The starting design was an 87-residue minibinder with three helices, set against translation initiation factor 2 subunit beta. Its first and third helices held the target's N-terminal helix, while its second helix and N-terminus reached a cysteine-rich region. All structures and binding effects here were computed, with none measured experimentally.

Target sequence: MEDYEKMLESAFEKMPKKNHEKDRFQIPDAITEIQGNKTLVRNFGDIASVLRREPAHMAKFLFKELATPGNIQGSALIFQRKLMKDQIQDKIVGYVKDFVLCKICGEPDTKFVKEGRITIIQCDACGGRSPYKAV

Starting design: SEKYFEKKKKEYARIFKPLFDAMEKDGMLEDFSREELLENLVYMIHEAKIKVAEAGGGEEKEKEAIRKVLKKMLKEIKEKAKEKKNN

The predicted pose of the binder on its target:
Amino acid sequence: MEDYEKMLESAFEKMPKKNHEKDRFQIPDAITEIQGNKTLVRNFGDIASVLRREPAHMAKFLFKELATPGNIQGSALIFQRKLMKDQIQDKIVGYVKDFVLCKICGEPDTKFVKEGRITIIQCDACGGRSPYKAV
Amino acid sequence: SEKYFEKKKKEYARIFKPLFDAMEKDGMLEDFSREELLENLVYMIHEAKIKVAEAGGGEEKEKEAIRKVLKKMLKEIKEKAKEKKNN
């Protein structure tokens, strides 16, 4: 009686966490360059391409999270303030967590899907669907 | 995909093996297939995660939902074994 319930709880504790290292895909490092009072991310377009997301959507998130305005110029992202690489990289990791990784299975094979007036995150790996958090 | 669900079934088979071994030794699993129990468990946990996510719930609500699925499975196994003993 008590034995089965303890075994059940032990099994529950052994269940895998999301964000297993083997399930995590590699996020490209931001290549940053300070030019006067501005910061460029030269490979921003490549990062967006690897994540399969629109550069404009990612940029809007980053401008908000770093409290810094800017613009996209070609394949580069420009911030109107001096920023350290790690500040930018940490927010890109946050973007991946919020918008790219499936909240059900943790796989990055996701896309935005519109259903009527709402947008959802659709996972191609497990078929999971989860809410889209507006930027 | 089917590959995702088969992977989870194998993973849960390892994790729940001690419980299922003990229950089988006690005669609790005569009316159940482990394969079917594992398939149902994977499906039910996946559905529970989806429902929590749709409601905007976080990790703690997800854990609560999974515990309920596991406890329900255990309760159903116990009740079925009790019915057979009484018949």
């Amino acid at each position: 009686m008590e034995d089965y319930e303890k075994m059940l709880e032990s099994a529950f504790e052994k269940m895998p966490k999301k964000n297993h290292e083997k399930d995590r895909f590699q996020i490209p490092d931001a290549i940053t360059e300070i030019q006067g009072n501005k910061t460029l991310v030269r490979n921003f377009g490549d990062i967006a391409s690897v994540l399969r997301r629109e550069p404009a959507h990612m940029a809007k998130f980053l401008f908000k999270e770093l409290a810094t305005p800017g613009n996209i110029q070609g394949s580069a992202l420009i911030f109107q303030r001096k920023l350290m690489k790690d500040q930018i990289q940490d927010k890109i990791v946050g973007y991946v967590k919020d918008f790219v990784l499936c909240k059900i299975c943790g796989e990055p094979d996701t896309k935005f899907v519109k259903e009527g007036r709402i947008t959802i995150i659709q996972c191609d790996a497990c078929g999971g669907r989860s809410p889209y958090k507006a930027v | 995909s089917e590959k995702y669900f088969e992977k989870k079934k194998k993973e849960y088979a390892r994790i729940f093996k001690p419980l299922f071994d003990a229950m089988e030794k006690d005669g609790m699993l005569e009316d159940f297939s482990r394969e079917e129990l594992l398939e149902n468990l994977v499906y039910m946990i996946h559905e529970a995660k989806i429902k929590v996510a749709e409601a905007g719930g976080g990790e703690e609500k997800e854990k609560e939902a999974i515990r309920k699925v596991l406890k329900k499975m255990l309760k159903e196994i116990k009740e079925k074994a009790k019915e057979k003993k009484n018949n």

Residues belong to the binder unless marked as the target's. Each candidate was compared with the parent sequence, the best design up to that point, which at first was the starting design.

The first candidate combined Tyr4 to Leu with Asp26 to Met, and predicted affinity was far lower. Tyr4 had rested on the target's Cys105 and Cys126, while Asp26, further along the first helix, had hydrogen-bonded to the target's Tyr4. No reliable pose emerged, so the loss could reflect the missing ring, the missing hydrogen bond or both.

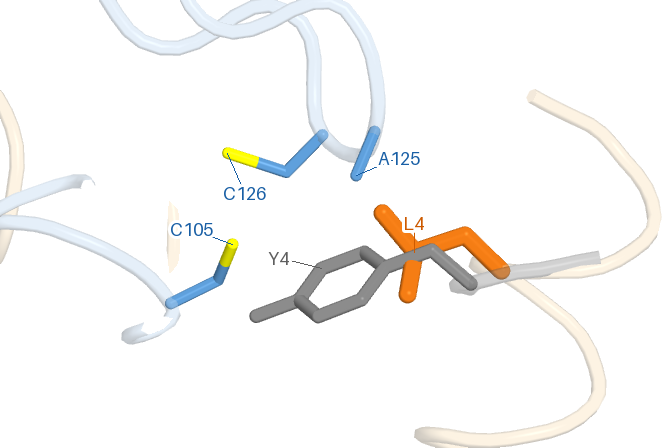
Tyr4 to Leu, overlaid on the parent's pose near target Cys105 and Cys126, with the old side chain gray, the new one orange and target residues blue. In every panel, a dashed line is a polar contact in that particular model; the discussion ignores those that don't recur across predictions.

Ala22 to Pro, His46 to Gln and Met73 to Phe were together predicted to impair binding, and the pose became uncertain. Ala22 had touched the target's Met7, His46 had hydrogen-bonded to the backbone of target Cys126, and Met73 had only grazed target Leu8. Proline may have disrupted the first helix, though the other mutations could also have contributed.

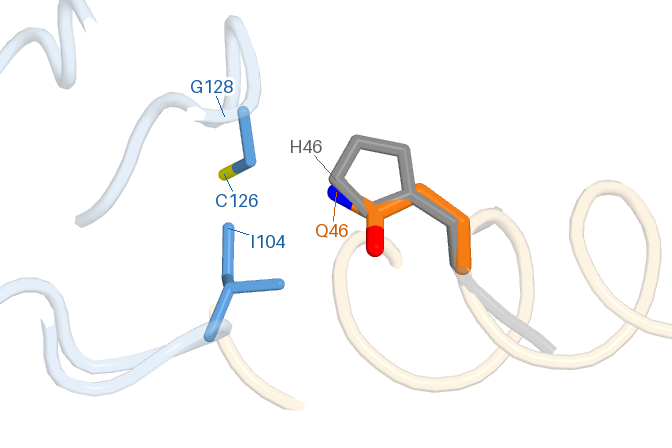
His46 to Gln beside target Ile104, Cys126 and Gly128.

With Met23 to Leu and Leu70 to Ala, the modelled interface deteriorated. Met23 had lain against the target's Tyr4, and Leu70, in the third helix, against its Leu8 and Phe12. Alanine plausibly left a hydrophobic gap, but no dependable structure was available to show it.

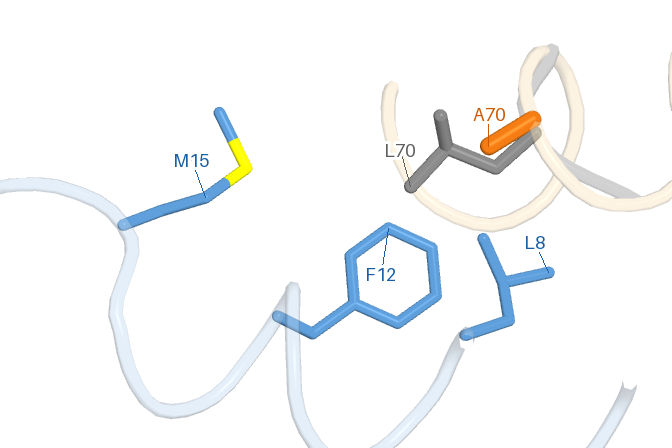
Leu70 to Ala beside target Leu8, Phe12 and Met15.

Tyr4 to His with Ala53 to Gly came out far behind in the prediction, without a settled pose. Histidine offered the target's cysteines a smaller, more polar ring. Ala53 had scarcely reached the target, but glycine could have loosened the second helix.

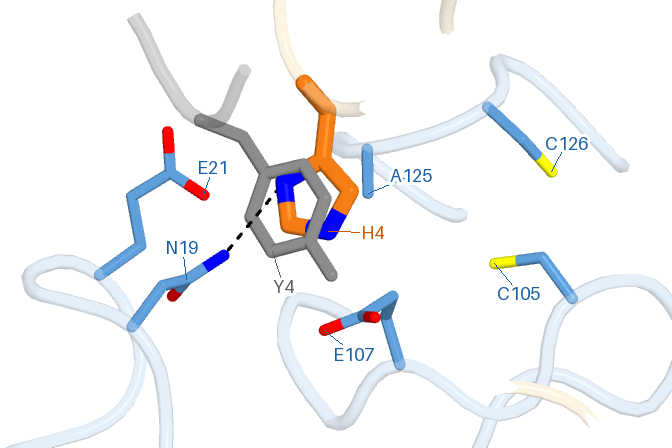
Tyr4 to His near target Cys105, Ala125 and Cys126.

Pairing Ser1 to Trp with Ala53 to Leu was predicted to destabilize the complex. Ser1 had hydrogen-bonded to the backbone of target Ala125, and Ala53 had sat at the edge of target Ile104 and Pro131. Both replacements added bulk, but the unresolved pose left any crowding unconfirmed.

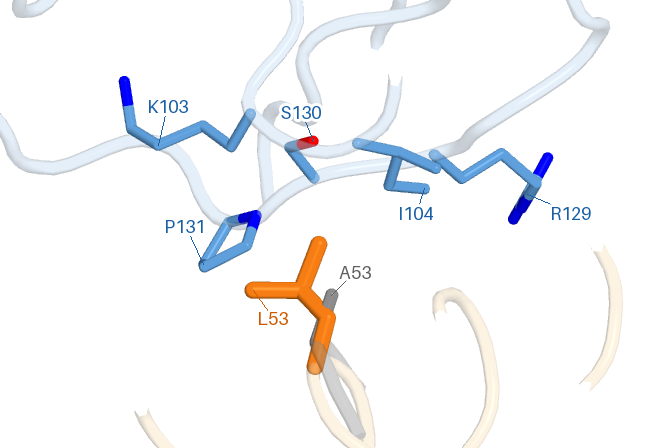
Ala53 to Leu near target Lys103, Ile104 and Pro131.

For Ile50 to Leu plus Lys78 to Arg, predicted affinity was lower. Ile50 had lain over target Gly128, while Lys78 had brushed the target's N-terminal end. The candidate could not be placed with confidence, and the old contacts offered little explanation for such conservative mutations mattering.

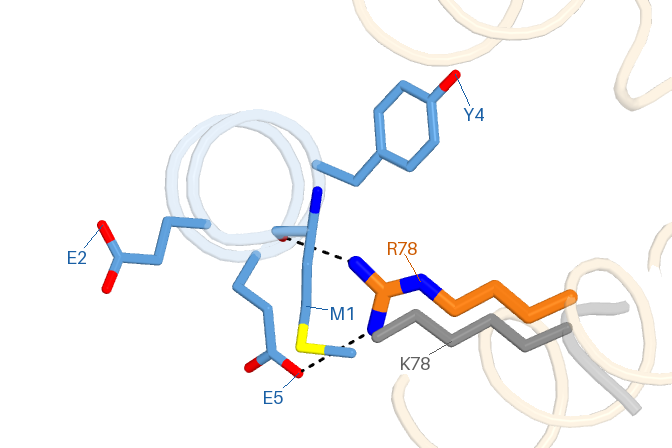
Lys78 to Arg near target Met1, Tyr4 and Glu5.

Glu11 to Val and Leu74 to Ile came out behind in the prediction, again with uncertain placement. Glu11 had been marginal to the interface, whereas Leu74 had fitted against the target's Tyr4, Glu5 and Leu8. Both new side chains branch near the backbone, which may have suited their helices or the packing less well.

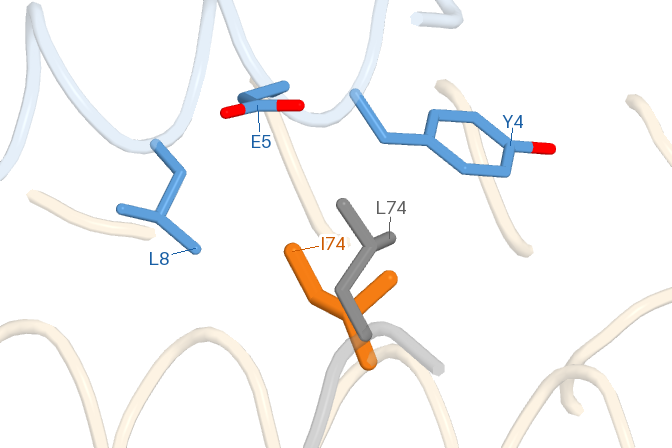
Leu74 to Ile against target Tyr4, Glu5 and Leu8.

The modelled interface deteriorated with Tyr4 to Ile and Leu19 to Val. No clear pose replaced the old one, in which Leu19 had met the target's Tyr4, Met7 and Leu8. Shorter side chains may have underfilled both sites. Each replacement of the binder's Tyr4 had now fared poorly, though always alongside another mutation.

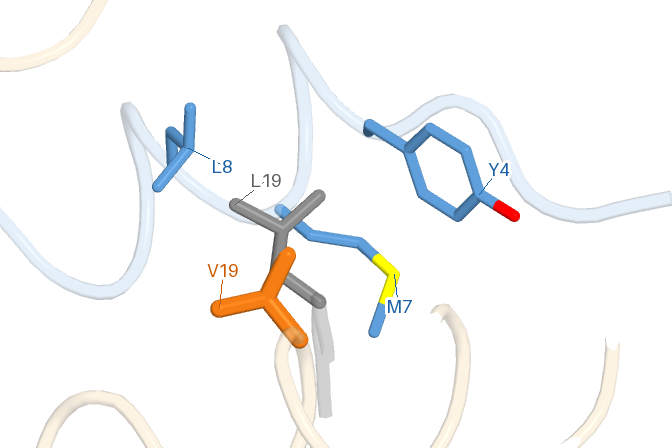
Leu19 to Val against target Tyr4, Met7 and Leu8.

Asp26 to Tyr with Met28 to Val was predicted to impair binding. Asp26 and the neighbouring loop residue Met28 had both touched the target's Tyr4. Enlarging one and shortening the other perhaps spoiled the fit around that ring, although the new arrangement was undetermined.

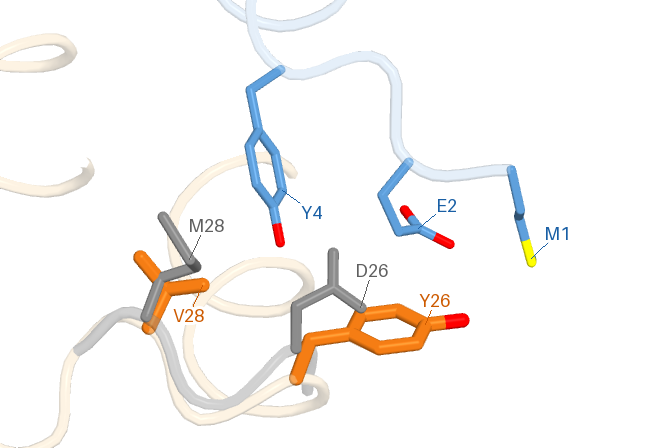
Asp26 to Tyr and Met28 to Val near target Met1, Glu2 and Tyr4.

Ser1 to Asn, Pro18 to Leu and Glu54 to Val lowered predicted affinity and gave no trustworthy pose. Only Ser1 had made a firm contact, with target Ala125, so the cause was unclear. None of the mutations tried up to here was carried forward.

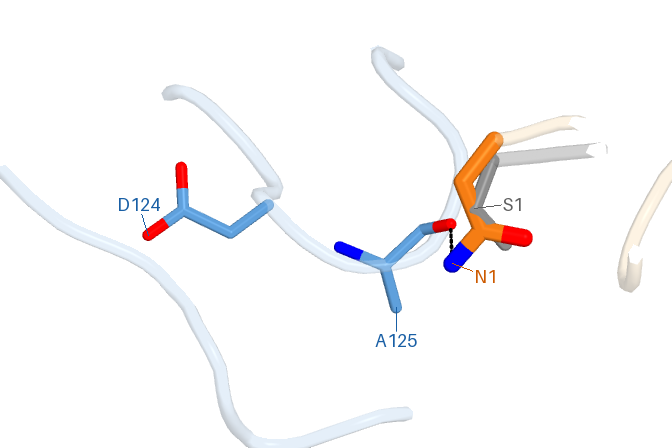
Ser1 to Asn beside target Asp124 and Ala125.

Lys8 to Arg and Glu11 to Asp left predicted affinity essentially unchanged. Both first-helix positions kept their charge and went from grazing the target's Pro16 to resting on it. Closer contact at this edge brought no evident benefit, and the parent sequence stayed.

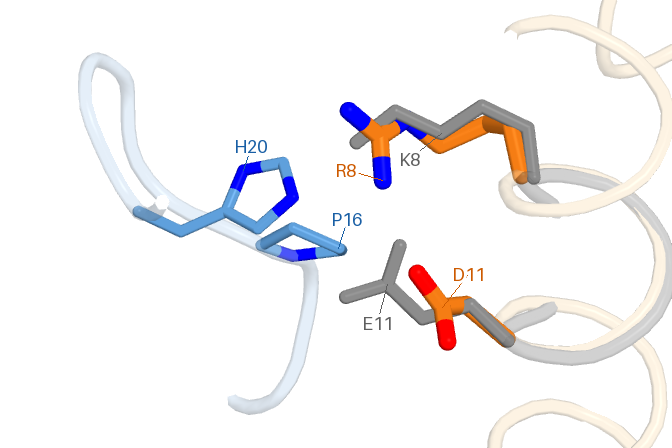
Lys8 to Arg and Glu11 to Asp near target Pro16 and His20.

Glu62 to Asp with Lys78 to Phe came out level in the prediction and was not kept. The shorter aspartate lost the salt bridge to target Lys18, while Phe78 settled against the target's Met1 and Tyr4. Lys49 also gained a hydrogen bond to the backbone of target Ile104. Gains and losses may have cancelled.

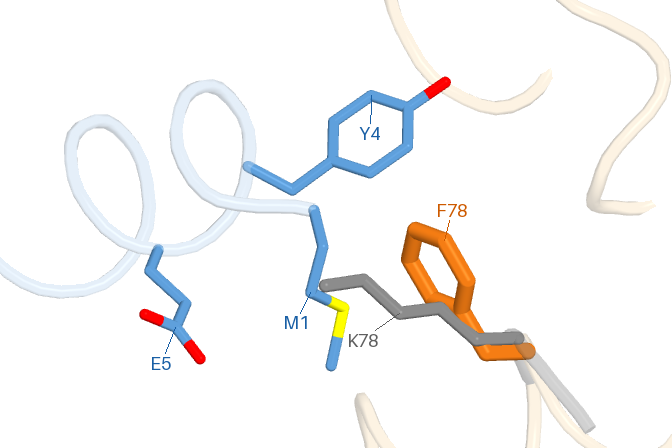
Lys78 to Phe near target Met1, Tyr4 and Glu5.

With Lys49 to Met and Ile50 to Gln, both in the second helix, the modelled interface improved. Position 49 shifted from target Ile104 to target Lys18, where a neutral methionine presumably avoided charge repulsion. Gln50 traded contact with target Gly128 for a hydrogen bond to the backbone of target Arg129, something isoleucine's side chain cannot form. Ala53 also closed onto target Ile104. This pair was carried forward in a new parent sequence.

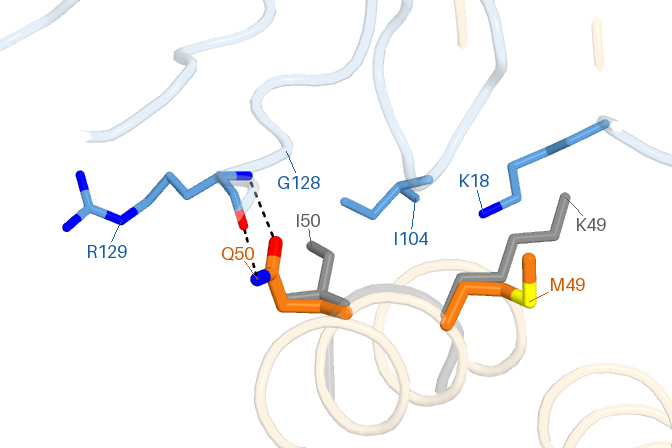
Ile50 to Gln and Lys49 to Met among target Lys18, Ile104, Gly128 and Arg129.

Ser1 to His and Ile15 to Val were predicted to stabilize the complex. His1 gave up the backbone hydrogen bond to target Ala125 and lay against target Cys126 and Gly127. The smaller Val15 kept its contacts with the target's Ala11, Lys14 and Met15, and Glu11 came to rest on target Pro16. Either mutation might have improved the fit, and both entered the parent sequence.

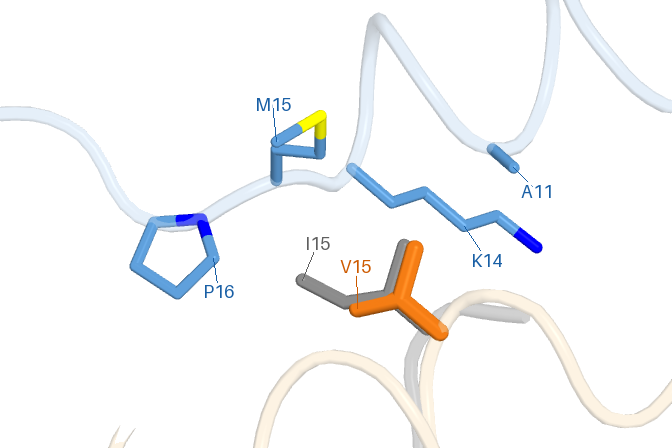
Ile15 to Val against target Ala11, Lys14 and Met15.

Leu19 to Met with Met28 to Ile made no appreciable difference to predicted binding. Met19 retained the target's Met7 and Leu8 but lost its Tyr4, which Ile28 still touched. Asp26 gained a hydrogen bond to the backbone of target Glu2. The hydrophobic swaps appeared tolerated, but the candidate was not adopted.

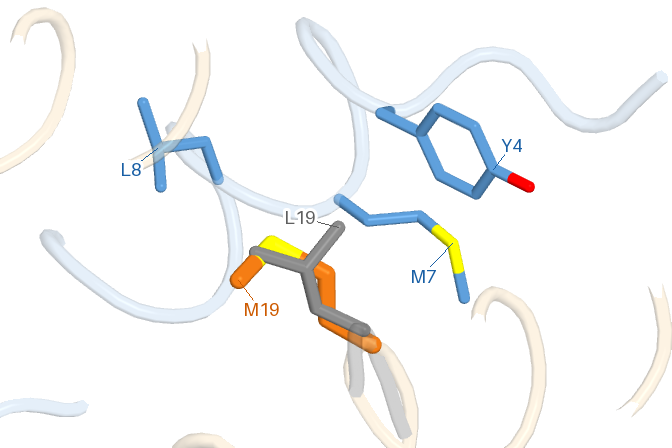
Leu19 to Met beside target Tyr4, Met7 and Leu8.

Predicted affinity held steady with Asp26 to Leu and Ala53 to Ile, so the parent sequence remained. Leu26 lost the hydrogen bond to the target's Tyr4, while Ile53 reached target Lys103 and Pro131. Gln50 gained contact with target Ile104, but Leu19 slipped off target Leu8 and Met49 off target Lys18. Evidently the Asp26 hydrogen bond was dispensable in this setting, and position 53 could take some bulk.

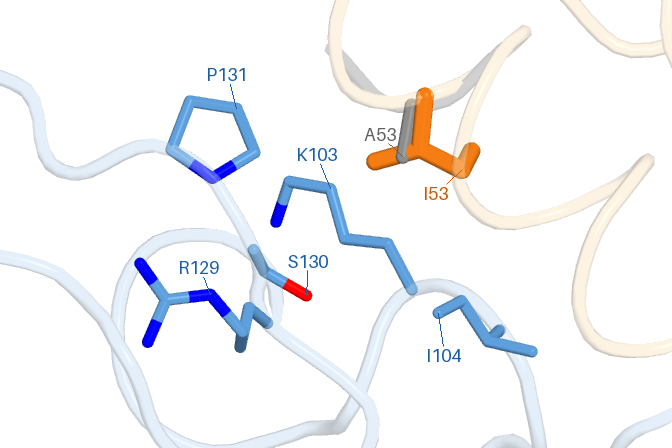
Ala53 to Ile near target Lys103, Ile104 and Pro131.

Leu19 to Met, Glu54 to Asn and Arg67 to Met came out ahead in the prediction, and all were kept. Met19 again held the target's Met7 and Leu8 without its Tyr4, and Asn54 newly brushed target Arg129. Met67 surrendered salt bridges to target Glu9 and Glu13 but stayed on target Phe12, while Gln50 gained contact with target Ile104. Methionine may suit that aromatic neighbour, and exposed salt bridges often contribute little, but the contacts did not single out a cause.

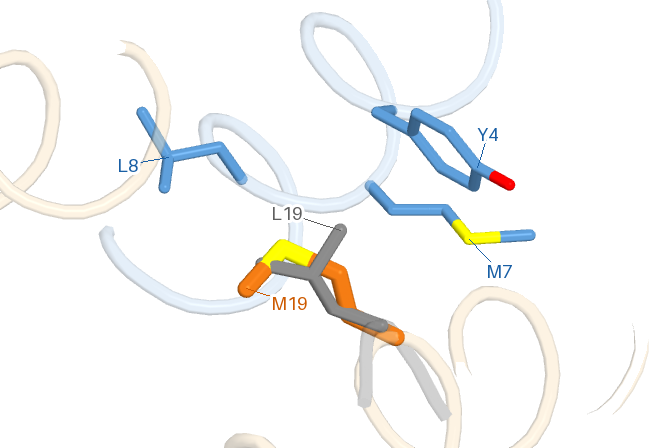
Leu19 to Met against target Tyr4, Met7 and Leu8.

That candidate was the best overall, far ahead of the starting design in the prediction and with a confidently modelled interface. It carried His1, Val15, Met19, Met49, Gln50, Asn54 and Met67.

Final design: HEKYFEKKKKEYARVFKPMFDAMEKDGMLEDFSREELLENLVYMIHEAMQKVANAGGGEEKEKEAIMKVLKKMLKEIKEKAKEKKNN

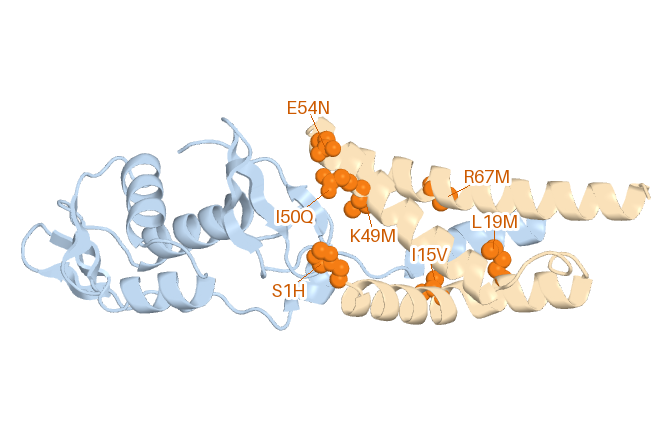
The whole final complex, with the target pale blue, the binder pale orange and side chains that differ from the start shown as orange spheres.

The predictions favor hydrophobic coverage of the target's N-terminal helix, especially its Tyr4, Met7, Leu8, Ala11, Phe12 and Met15. The binder supplied this through Tyr12, Val15, Phe16, Met19, Met23 and Met28 on one side, and Ile66, Met67, Leu70 and Leu74 on the other. At the cysteine-rich region, they favor keeping the rings of Tyr4 and His46, with histidine at position 1, an uncharged methionine at 49 and a glutamine at 50 able to hydrogen-bond to the target's backbone.

Salt bridges from positions 62 and 67 appeared negotiable, and extra contact at the rim did not reliably help. The predictions argue against replacing the binder's Tyr4, shrinking Leu19 or Leu70, or adding proline or glycine within its helices. Because mutations always came in combination, these preferences remain inferences about each position.